The binder, a nanobody, covered a surface of a bacterial DUF2325 domain-containing protein made up of a helix, the neighbouring strands and loops, and part of the C-terminal helix. All structures and binding effects described here were computed, and experiments would be needed to confirm them.

Target sequence: MSVVIVGGNDRMAGRYKDICSSYKCKSKVFTQMPADFENKIGKPDLVIVFTGTCSHKMLGGVKKHTEKSGTPVRHLHSSSASALKNLLSEYRS

Starting nanobody: QVQLQESGGGLVQAGGSLRLSCAASGSISNSQSIDWDRQAPGKQRELVATIYLDGSTSYADSVKGRFTISRDNAKNTVYLQMNSLKPEDTAVYYCNAQVLVGRFKVRNYWGQGTQVTVSS

Computed backbone of the complex, before any changes:
């Protein structure tokens, strides 16, 4: 499963990647808005937005891209390691 | 199914205020977010304001301090209070609810839009 993570703390980006890897997910992590953000989202199986730490511009970009692609978007208020683990556990079969 | 209907739009002078309402025909209390978007003629639709399930909010820079999103789950209604309106706020305003319908599915419901026109 491929996952895009949007928001969170810059210092946690490596931790988010490690957590996704432990759940056998490939991930891209955007804690800040890069140039060409919508194209860089690509076609993941899931987008996870950390709403407490996501800028409005990033939220709008995710919404615009995923409306076209149909990619599911899940919101998490907390950007903690445990919040991400709990969400990813819902997708393990 | 959820149906959304916006109301409260109209013509107002710059500096004036309007309150938009978005009434839902079904429960929106489990929406992970409810948004107000706007689209001016010839422009792309813009995300203006978001209210999340936990009550926290997000606003476009162009409306911060002037617009307030709120919701009343008992009335299945979301509001956008718009103060200090500018001609640049002229657009059709759309209500959008993002509802979890399963752990793997999110459905978007859109209203038909309400016109806001701000004269100078």
């Amino acid at each position: 499963m491929s996952v895009v993570i949007v928001g969170g703390n810059d210092r946690m980006a490596g931790r988010y990647k490690d957590i996704c890897s432990s759940y056998k997910c490939k991930s891209k992590v955007f804690t800040q808005m890069p140039a060409d953000f919508e194209n860089k989202i690509g076609k993941p199986d899931l987008v996870i937005v950390f709403t407490g730490t996501c800028s409005h511009k990033m939220l709008g970009g995710v919404k615009k891209h995923t409306e076209k692609s149909g990619t599911p978007v899940r919101h998490l208020h907390s950007s903690s390691a445990s919040a991400l683990k709990n969400l990813l556990s819902e997708y393990r079969s | 199914q959820v149906q959304l209907q916006e109301s409260g739009g109209g013509l107002v002078q710059a500096g004036g205020s309007l309150r938009l309402s978005c009434a839902a025909s079904g429960s929106i209390s489990n929406s992970q977010s409810i948004d107000w978007d706007r689209q001016a003629p010839g422009k792309q639709r813009e995300l203006v304001a978001t209210i999340y399930l936990d009550g926290s909010t997000s606003y476009a820079d162009s409306v911060k301090g002037r617009f307030t999103i709120s919701r009343d789950n008992a009335k299945n209604t979301v509001y956008l209070q718009m103060n200090s309106l500018k001609p640049e706020d002229t657009a059709v305003y759309y209500c959008n609810a993002q509802v979890l319908v399963g752990r793997f599915k999110v459905r978007n419901y859109w209203g038909q839009g309400t016109q806001v026109t701000v004269s100078s």

Numbering ran sequentially along each chain rather than by an antibody scheme. Throughout, mutated residues belong to the binder and the residues they touched belong to the target.

Round 1 changed Ser58 to Lys and Tyr59 to Ser in CDR2, and Asn96 to Leu and Phe104 to Tyr in CDR3. Ser58 had hydrogen-bonded to His56, which Tyr59 grazed; Asn96 had bonded to Lys63, and Phe104 had rested on Tyr91. Predicted affinity fell sharply relative to the starting design. No reliable complex emerged, although leucine could not have kept the asparagine's hydrogen bond.

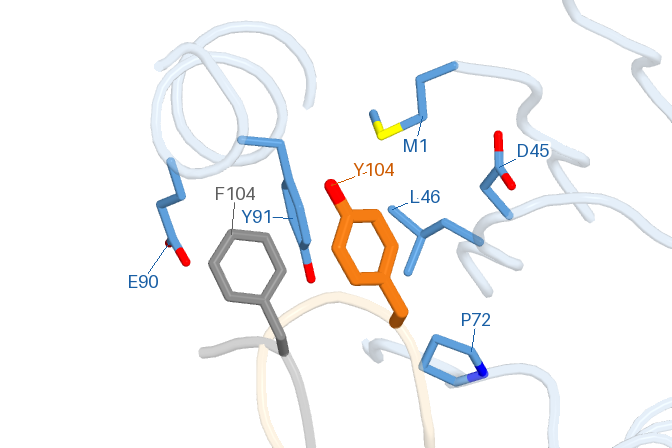
Phe104 to Tyr, overlaid on the earlier pose near target Met1, Asp45 and Tyr91, with the old side chain gray, the new one orange and target residues blue. The close-ups each come from a single predicted structure, whose polar contacts are dashed; a bond that most other predictions lack is treated as absent in the text.

Round 2 changed Thr50 to Met, Tyr52 to His, Ser58 to Tyr and Leu100 to Asp. Thr50 had lain against Leu59, and Tyr52 against Thr51, Leu59 and His75; Ser58 had bonded to His56, and Leu100 had brushed Arg74. The combination was predicted to be very harmful to binding. Its placement was uncertain, but reshaping several neighbouring CDR2 side chains may have spoiled the fit.

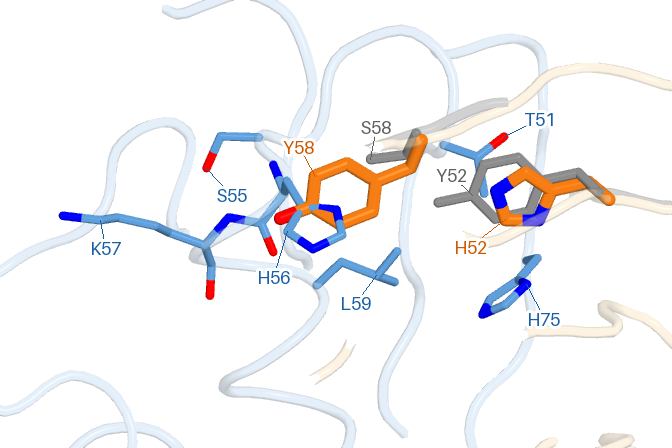
Tyr52 to His and Ser58 to Tyr, overlaid on the earlier pose near target His56, Leu59 and His75.

Round 3 changed Asp35 to Glu in CDR1, Ser58 to Thr, Arg103 to Gly and Phe104 to Asp. The originals had provided, respectively, a salt bridge to Lys63, the His56 bond, a main-chain bond to Arg74 and packing on Tyr91. Modelled affinity sank far below that of the best design so far. No dependable pose was found; aspartate was plausibly a poor replacement for a ring beside tyrosine.

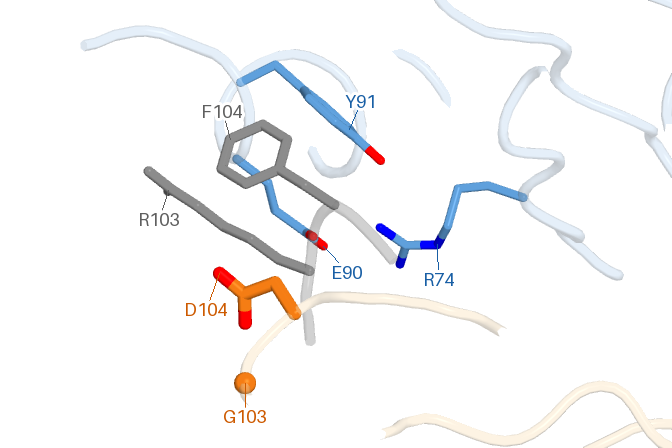
Phe104 to Asp and Arg103 to Gly, overlaid on the earlier pose near target Arg74, Glu90 and Tyr91.

Round 4 changed Gln32 to Thr, Tyr52 to Lys and Ser58 to Gln. Gln32 had bonded to the backbone of Val73 and His75, Tyr52 had covered Thr51, Leu59 and His75, and Ser58 had engaged His56. In the predictions, these mutations seemed strongly unfavorable. The pose was again unresolved, though a charged lysine may have suited the partly apolar patch poorly.

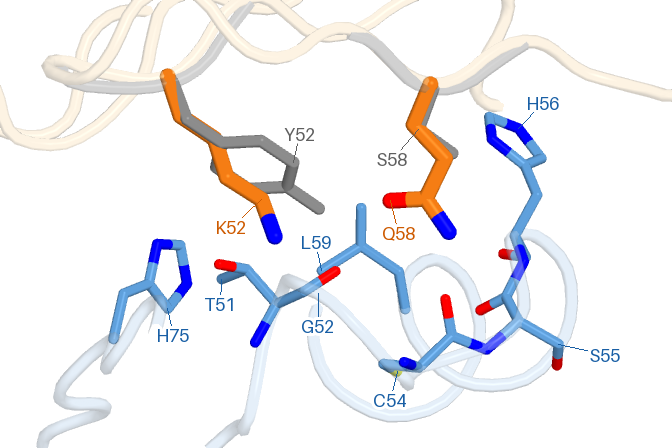
Tyr52 to Lys and Ser58 to Gln, overlaid on the earlier pose near target Thr51, His56, Leu59 and His75.

Round 5 changed Ser56, at the edge of His77, to Thr, and Gln98, which grazed Lys63 and His75, to Thr. The pair yielded a looser predicted binder. Thr56 hydrogen-bonded to His77, while Thr98 had no lasting contact. Shortening residue 98 may have cost more than the new bond returned.

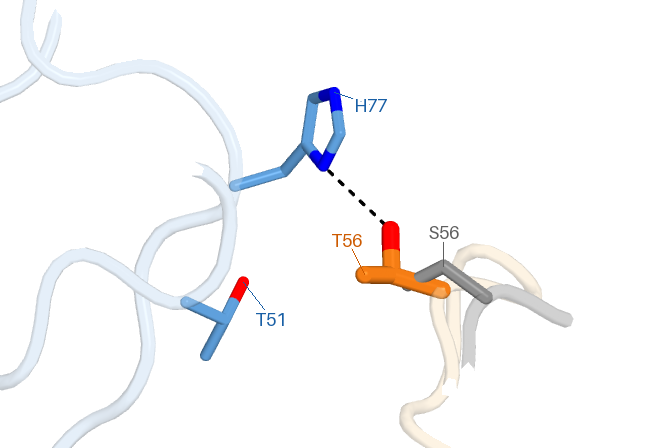
Ser56 to Thr, with target Thr51 and His77.

Round 6 changed Gln98 to Asn and Val106 to Leu, where the originals had lightly touched Lys63 and His75, and Val73, respectively. Computed affinity decreased greatly. The variant could not be placed reliably, and such faint original contacts did not explain the loss.

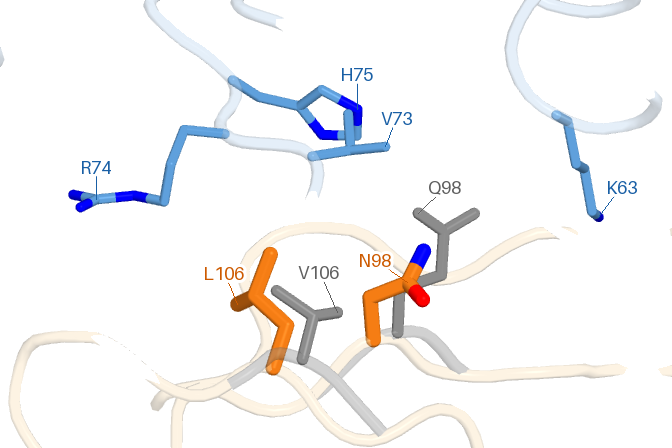
Val106 to Leu and Gln98 to Asn, with target Lys63, Val73 and His75.

Round 7 changed Tyr52, lying on Thr51, Leu59 and His75, to Phe, and Val106, which skimmed Val73, to Gln. The pair was predicted to be highly beneficial and was carried forward. Phe52 kept the same packing without a hydroxyl. Gln106 lay on Pro72, bonded to the backbone of Val73 and paired its main chain with that of Gly70. Nearby, the binder's Leu100, Arg103 and Phe104 gained packing on target Pro72, Tyr91 and Met1. Firmer anchoring of CDR3 was a likely explanation, although neither mutation was tested alone.

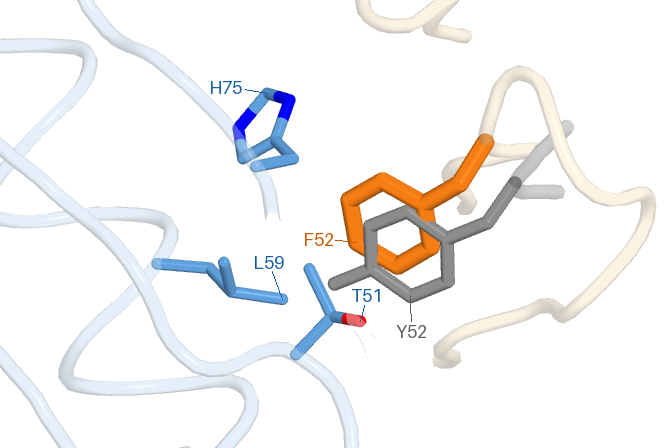
Tyr52 to Phe, with target Thr51, Leu59 and His75.

Round 8 changed Ser33, which brushed His75, to Asn, and Phe52, on its three-residue patch, to Thr. Predicted affinity dropped below that of the best design so far. Asn33 bonded to and lay against His75, but Thr52 only grazed Thr51 and His75. Threonine was probably too small to replace the ring.

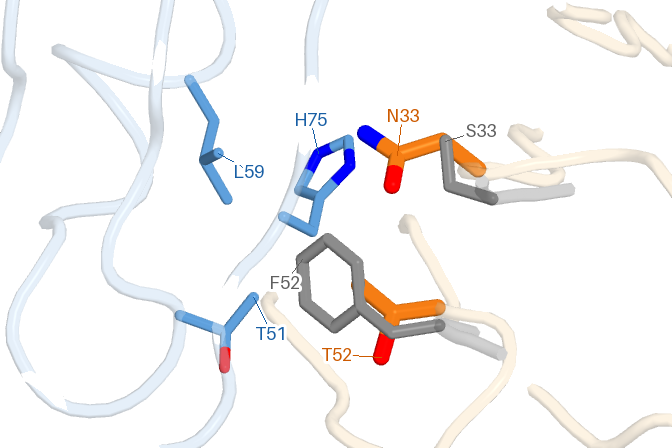
Phe52 to Thr and Ser33 to Asn, with target Thr51, Leu59 and His75.

Round 9 changed Ser56, loosely beside Thr51 and His77, to Trp, and Arg103, which lay on Tyr91 and bonded to its backbone, to Leu. The pair appeared unfavorable to modelled binding. Trp56 rested on His77, and Leu103 stayed on Tyr91 but lacked the hydrogen bond, suggesting that apolar contact alone was insufficient there.

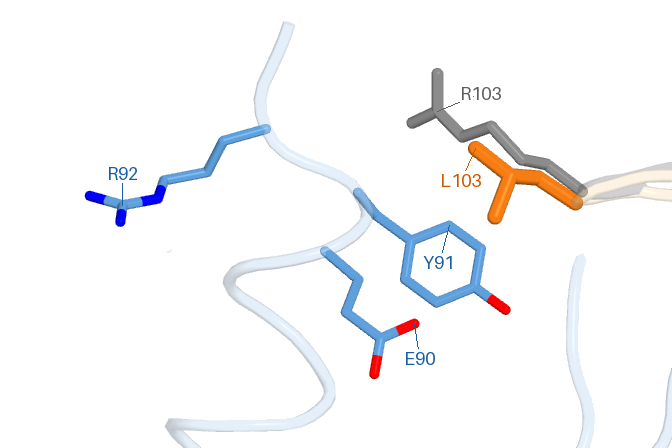
Arg103 to Leu, with target Glu90, Tyr91 and Arg92.

Round 10 changed Phe52 to Tyr, Ser56 to Asp, Ser58 to Asn and Gln98 to His. Phe52 had covered its patch and Ser58 had bonded to His56, while Ser56 had grazed Thr51 and His77, and Gln98 had grazed Lys63. The result was a weaker predicted binder. Asp56 bonded to Thr51 and His77, Asn58 to His56, and His98 to Lys63. However, Tyr52 left Leu59 and the binder's Ala60 lost its main-chain bond to His56, so the added bonds may have come at the expense of fit.

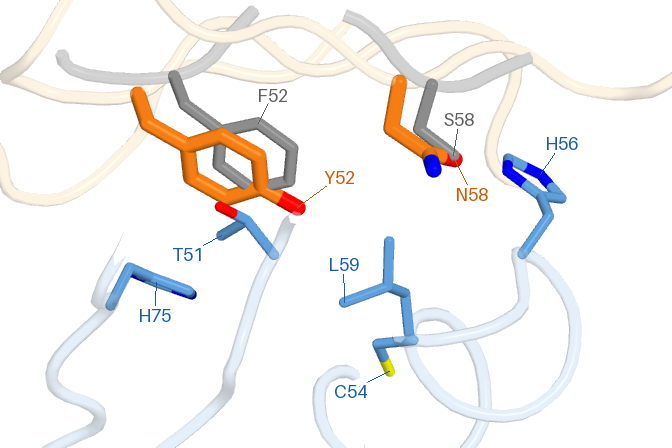
Phe52 to Tyr and Ser58 to Asn, with target Thr51, His56, Leu59 and His75.

Round 11 changed Ser58 to Tyr and Asn96 to Arg, replacing hydrogen-bond partners of His56 and Lys63. Predicted affinity decreased steeply. Tyr58 spread across Thr51, Cys54, Ser55, His56 and Leu59, and Arg96 formed a salt bridge with Glu67, but the binder's Asp37 lost its bridge to Lys63. Both larger side chains probably disturbed existing pairings, with arginine also adding positive charge near the lysine.

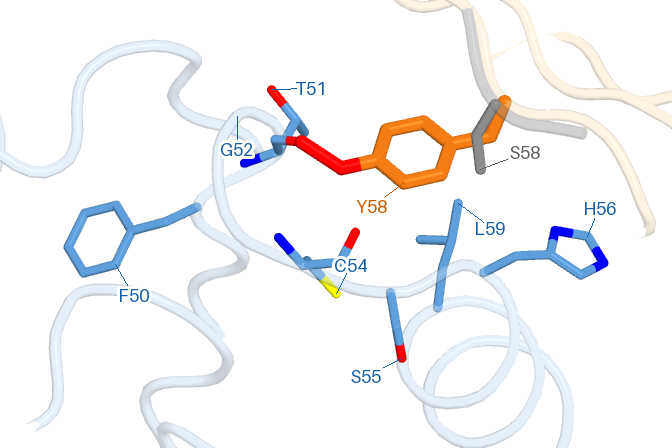
Ser58 to Tyr, with target Thr51, Cys54, His56 and Leu59.

Round 12 changed Ser29 to Ala, Ser56 to Thr, Ser58 to Asp and Val99 to Phe. Ser56 had skimmed Thr51 and His77, and Ser58 had bonded to His56; the other two had no stable partners. The set was computed to be beneficial, and all four were retained. Thr56 settled on His77, and Asp58 kept the His56 bond while packing on His56 and Leu59. Ala29 and Phe99 remained out of contact, so a closer CDR2 fit was the likeliest cause.

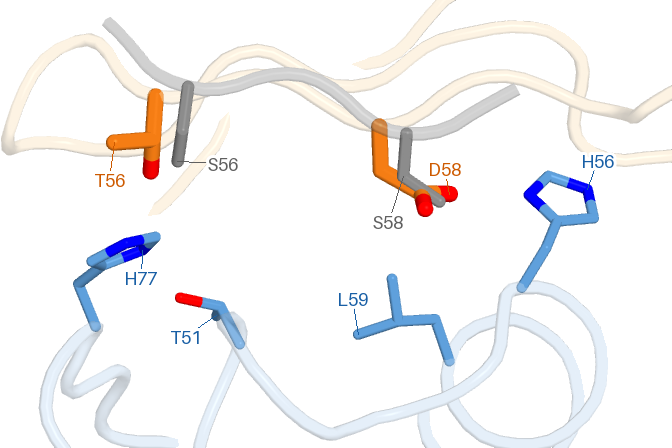
Ser58 to Asp and Ser56 to Thr, with target His56, Leu59 and His77.

Round 13 changed Ser33 to Tyr, Arg103 to Lys and Lys105 to Glu. Ser33 had brushed His75, and Lys105 had brushed Gly70 and Pro72; Arg103 had lain on Tyr91 and bonded to the Glu90 backbone. Expected affinity fell well below that of the best design so far. Tyr33 pressed on Lys63 and His75, Lys103 preserved the arginine's contacts, and Glu105 grazed Pro72. The binder's Gln106 lost its Gly70 bond, hinting that CDR3 had shifted.

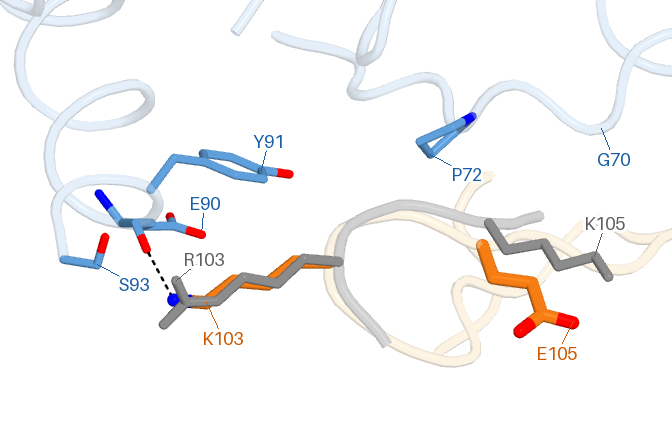
Arg103 to Lys and Lys105 to Glu, with target Gly70, Pro72, Glu90 and Tyr91.

Round 14 changed Gly102 to Thr, Lys105 to Arg and Asn108 to Thr. Gly102 had no regular partner, Lys105 had skimmed Gly70 and Pro72, and Asn108 had rested on Glu67. These mutations seemed favorable to predicted binding and were kept. None added a contact, and Thr108 only grazed Glu67, but the binder's Gln106 now packed on Val73. The gain may have reflected loop shape, which the contacts could not establish.

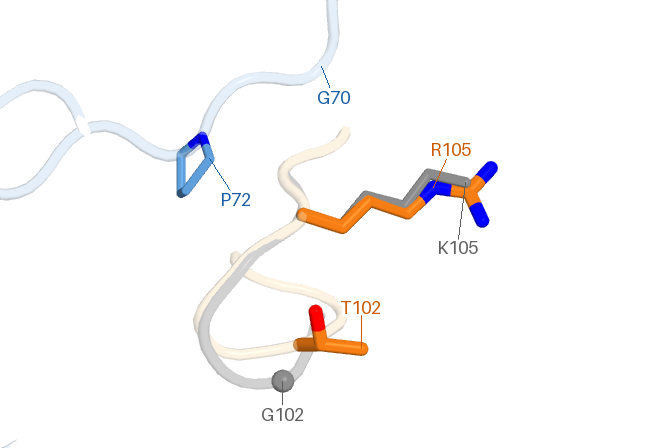
Lys105 to Arg and Gly102 to Thr, with target Gly70 and Pro72.

Round 15 changed Thr56 to Ile, Tyr59 to Arg, Arg103 to Gly and Arg105 to Ser. Thr56 had lain on His77, Tyr59 had made a main-chain bond to His56, Arg103 had held Glu90 and Tyr91, and Arg105 had grazed Gly70 and Pro72. The set yielded a much looser modelled binder. Ile56 and Ser105 kept similar contacts, but Arg59 lost the bond and Gly103 disengaged, probably weakening both ends of the interface.

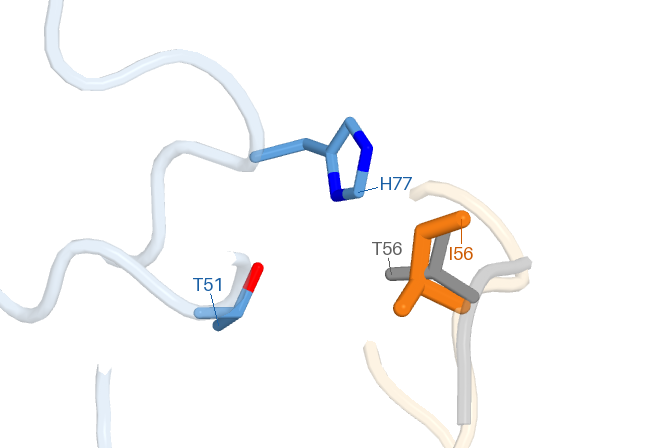
Thr56 to Ile, with target Thr51 and His77.

Round 16 changed Gln32 to Glu, Asp58 to Ser and Gln98 to Glu. Gln32 had lightly touched Val73, Arg74 and His75, Asp58 had engaged His56 and Leu59, and Gln98 had brushed Lys63. Predicted affinity decreased substantially. Glu32 bonded to His75, and Glu98 still only grazed Lys63. Ser58 kept the His56 bond but lost the packing, consistent with a role for aspartate's larger side chain.

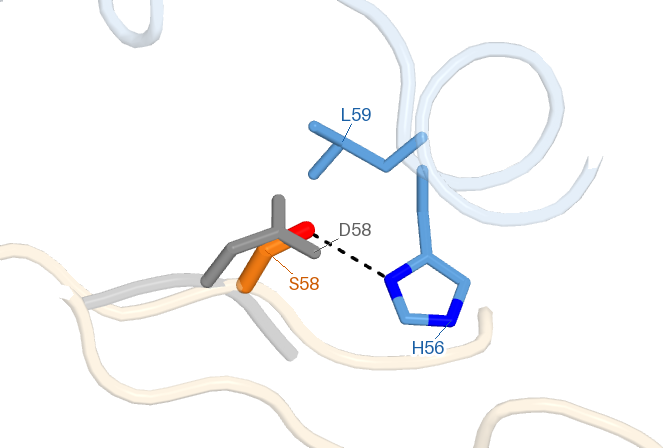
Asp58 to Ser, with target His56 and Leu59.

Round 17 changed Phe52, on Thr51, Leu59 and His75, to Tyr, and Gln106, which gripped Gly70, Pro72 and Val73, to Tyr. The pair was predicted to be severely harmful. Tyr52 again lost Leu59. Tyr106 lay along Gly70 to Val73 and kept the main-chain pairing, but not the bond to Val73. Broader packing apparently did not compensate for these losses.

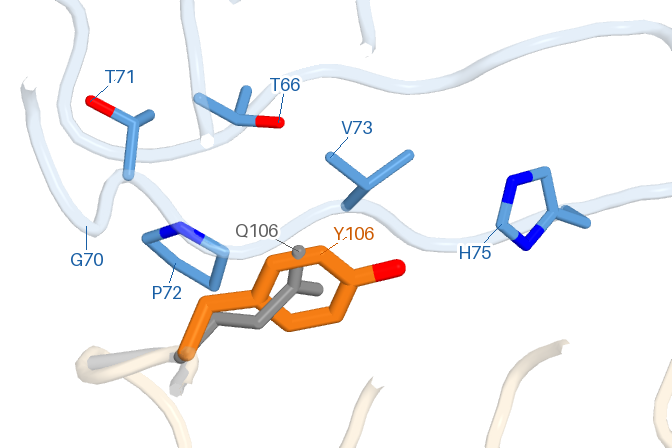
Gln106 to Tyr, with target Gly70, Thr71, Pro72 and Val73.

The best design overall was that of round 14, which accumulated the mutations of rounds 7, 12 and 14. It had a confidently modelled interface and was predicted to bind far better than the starting nanobody.

Final nanobody: QVQLQESGGGLVQAGGSLRLSCAASGSIANSQSIDWDRQAPGKQRELVATIFLDGTTDYADSVKGRFTISRDNAKNTVYLQMNSLKPEDTAVYYCNAQFLVTRFRQRTYWGQGTQVTVSS

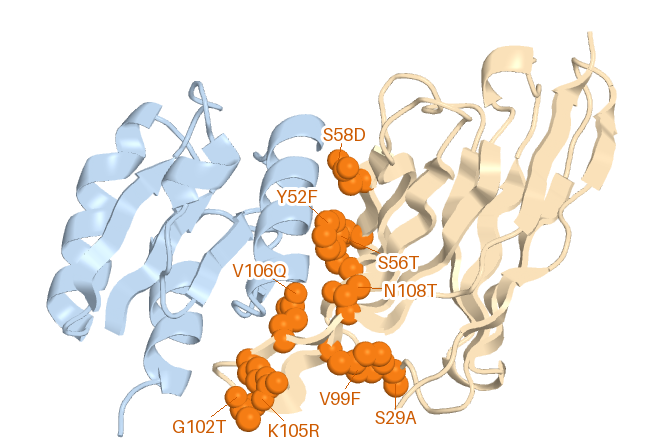
The final complex, with the target pale blue, the binder pale orange and side chains that differ from the start shown as orange spheres.

The predictions favored acidic Asp35 and Asp37 and polar Asn96 around the target's Lys63, with the binder's framework Trp110 against that lysine, Arg45 opposite target Glu67, and Leu47 on target His56 and Leu59. In CDR2, they favored an apolar ring at 52 over target Thr51, Leu59 and His75, a compact threonine at 56 against His77, and a short aspartate at 58 that both bonded to and packed on His56. In CDR3, they favored glutamine at 106 for the target's exposed backbone around Val73, and Arg103 and Phe104 against its Tyr91. Since mutations always came in groups, these preferences remained inferences. Small or charged residues at 52, bulky ones at 58, loss of the arginine at 103 and disruption of the Lys63 salt bridges all accompanied weaker predicted binding, even where new contacts formed.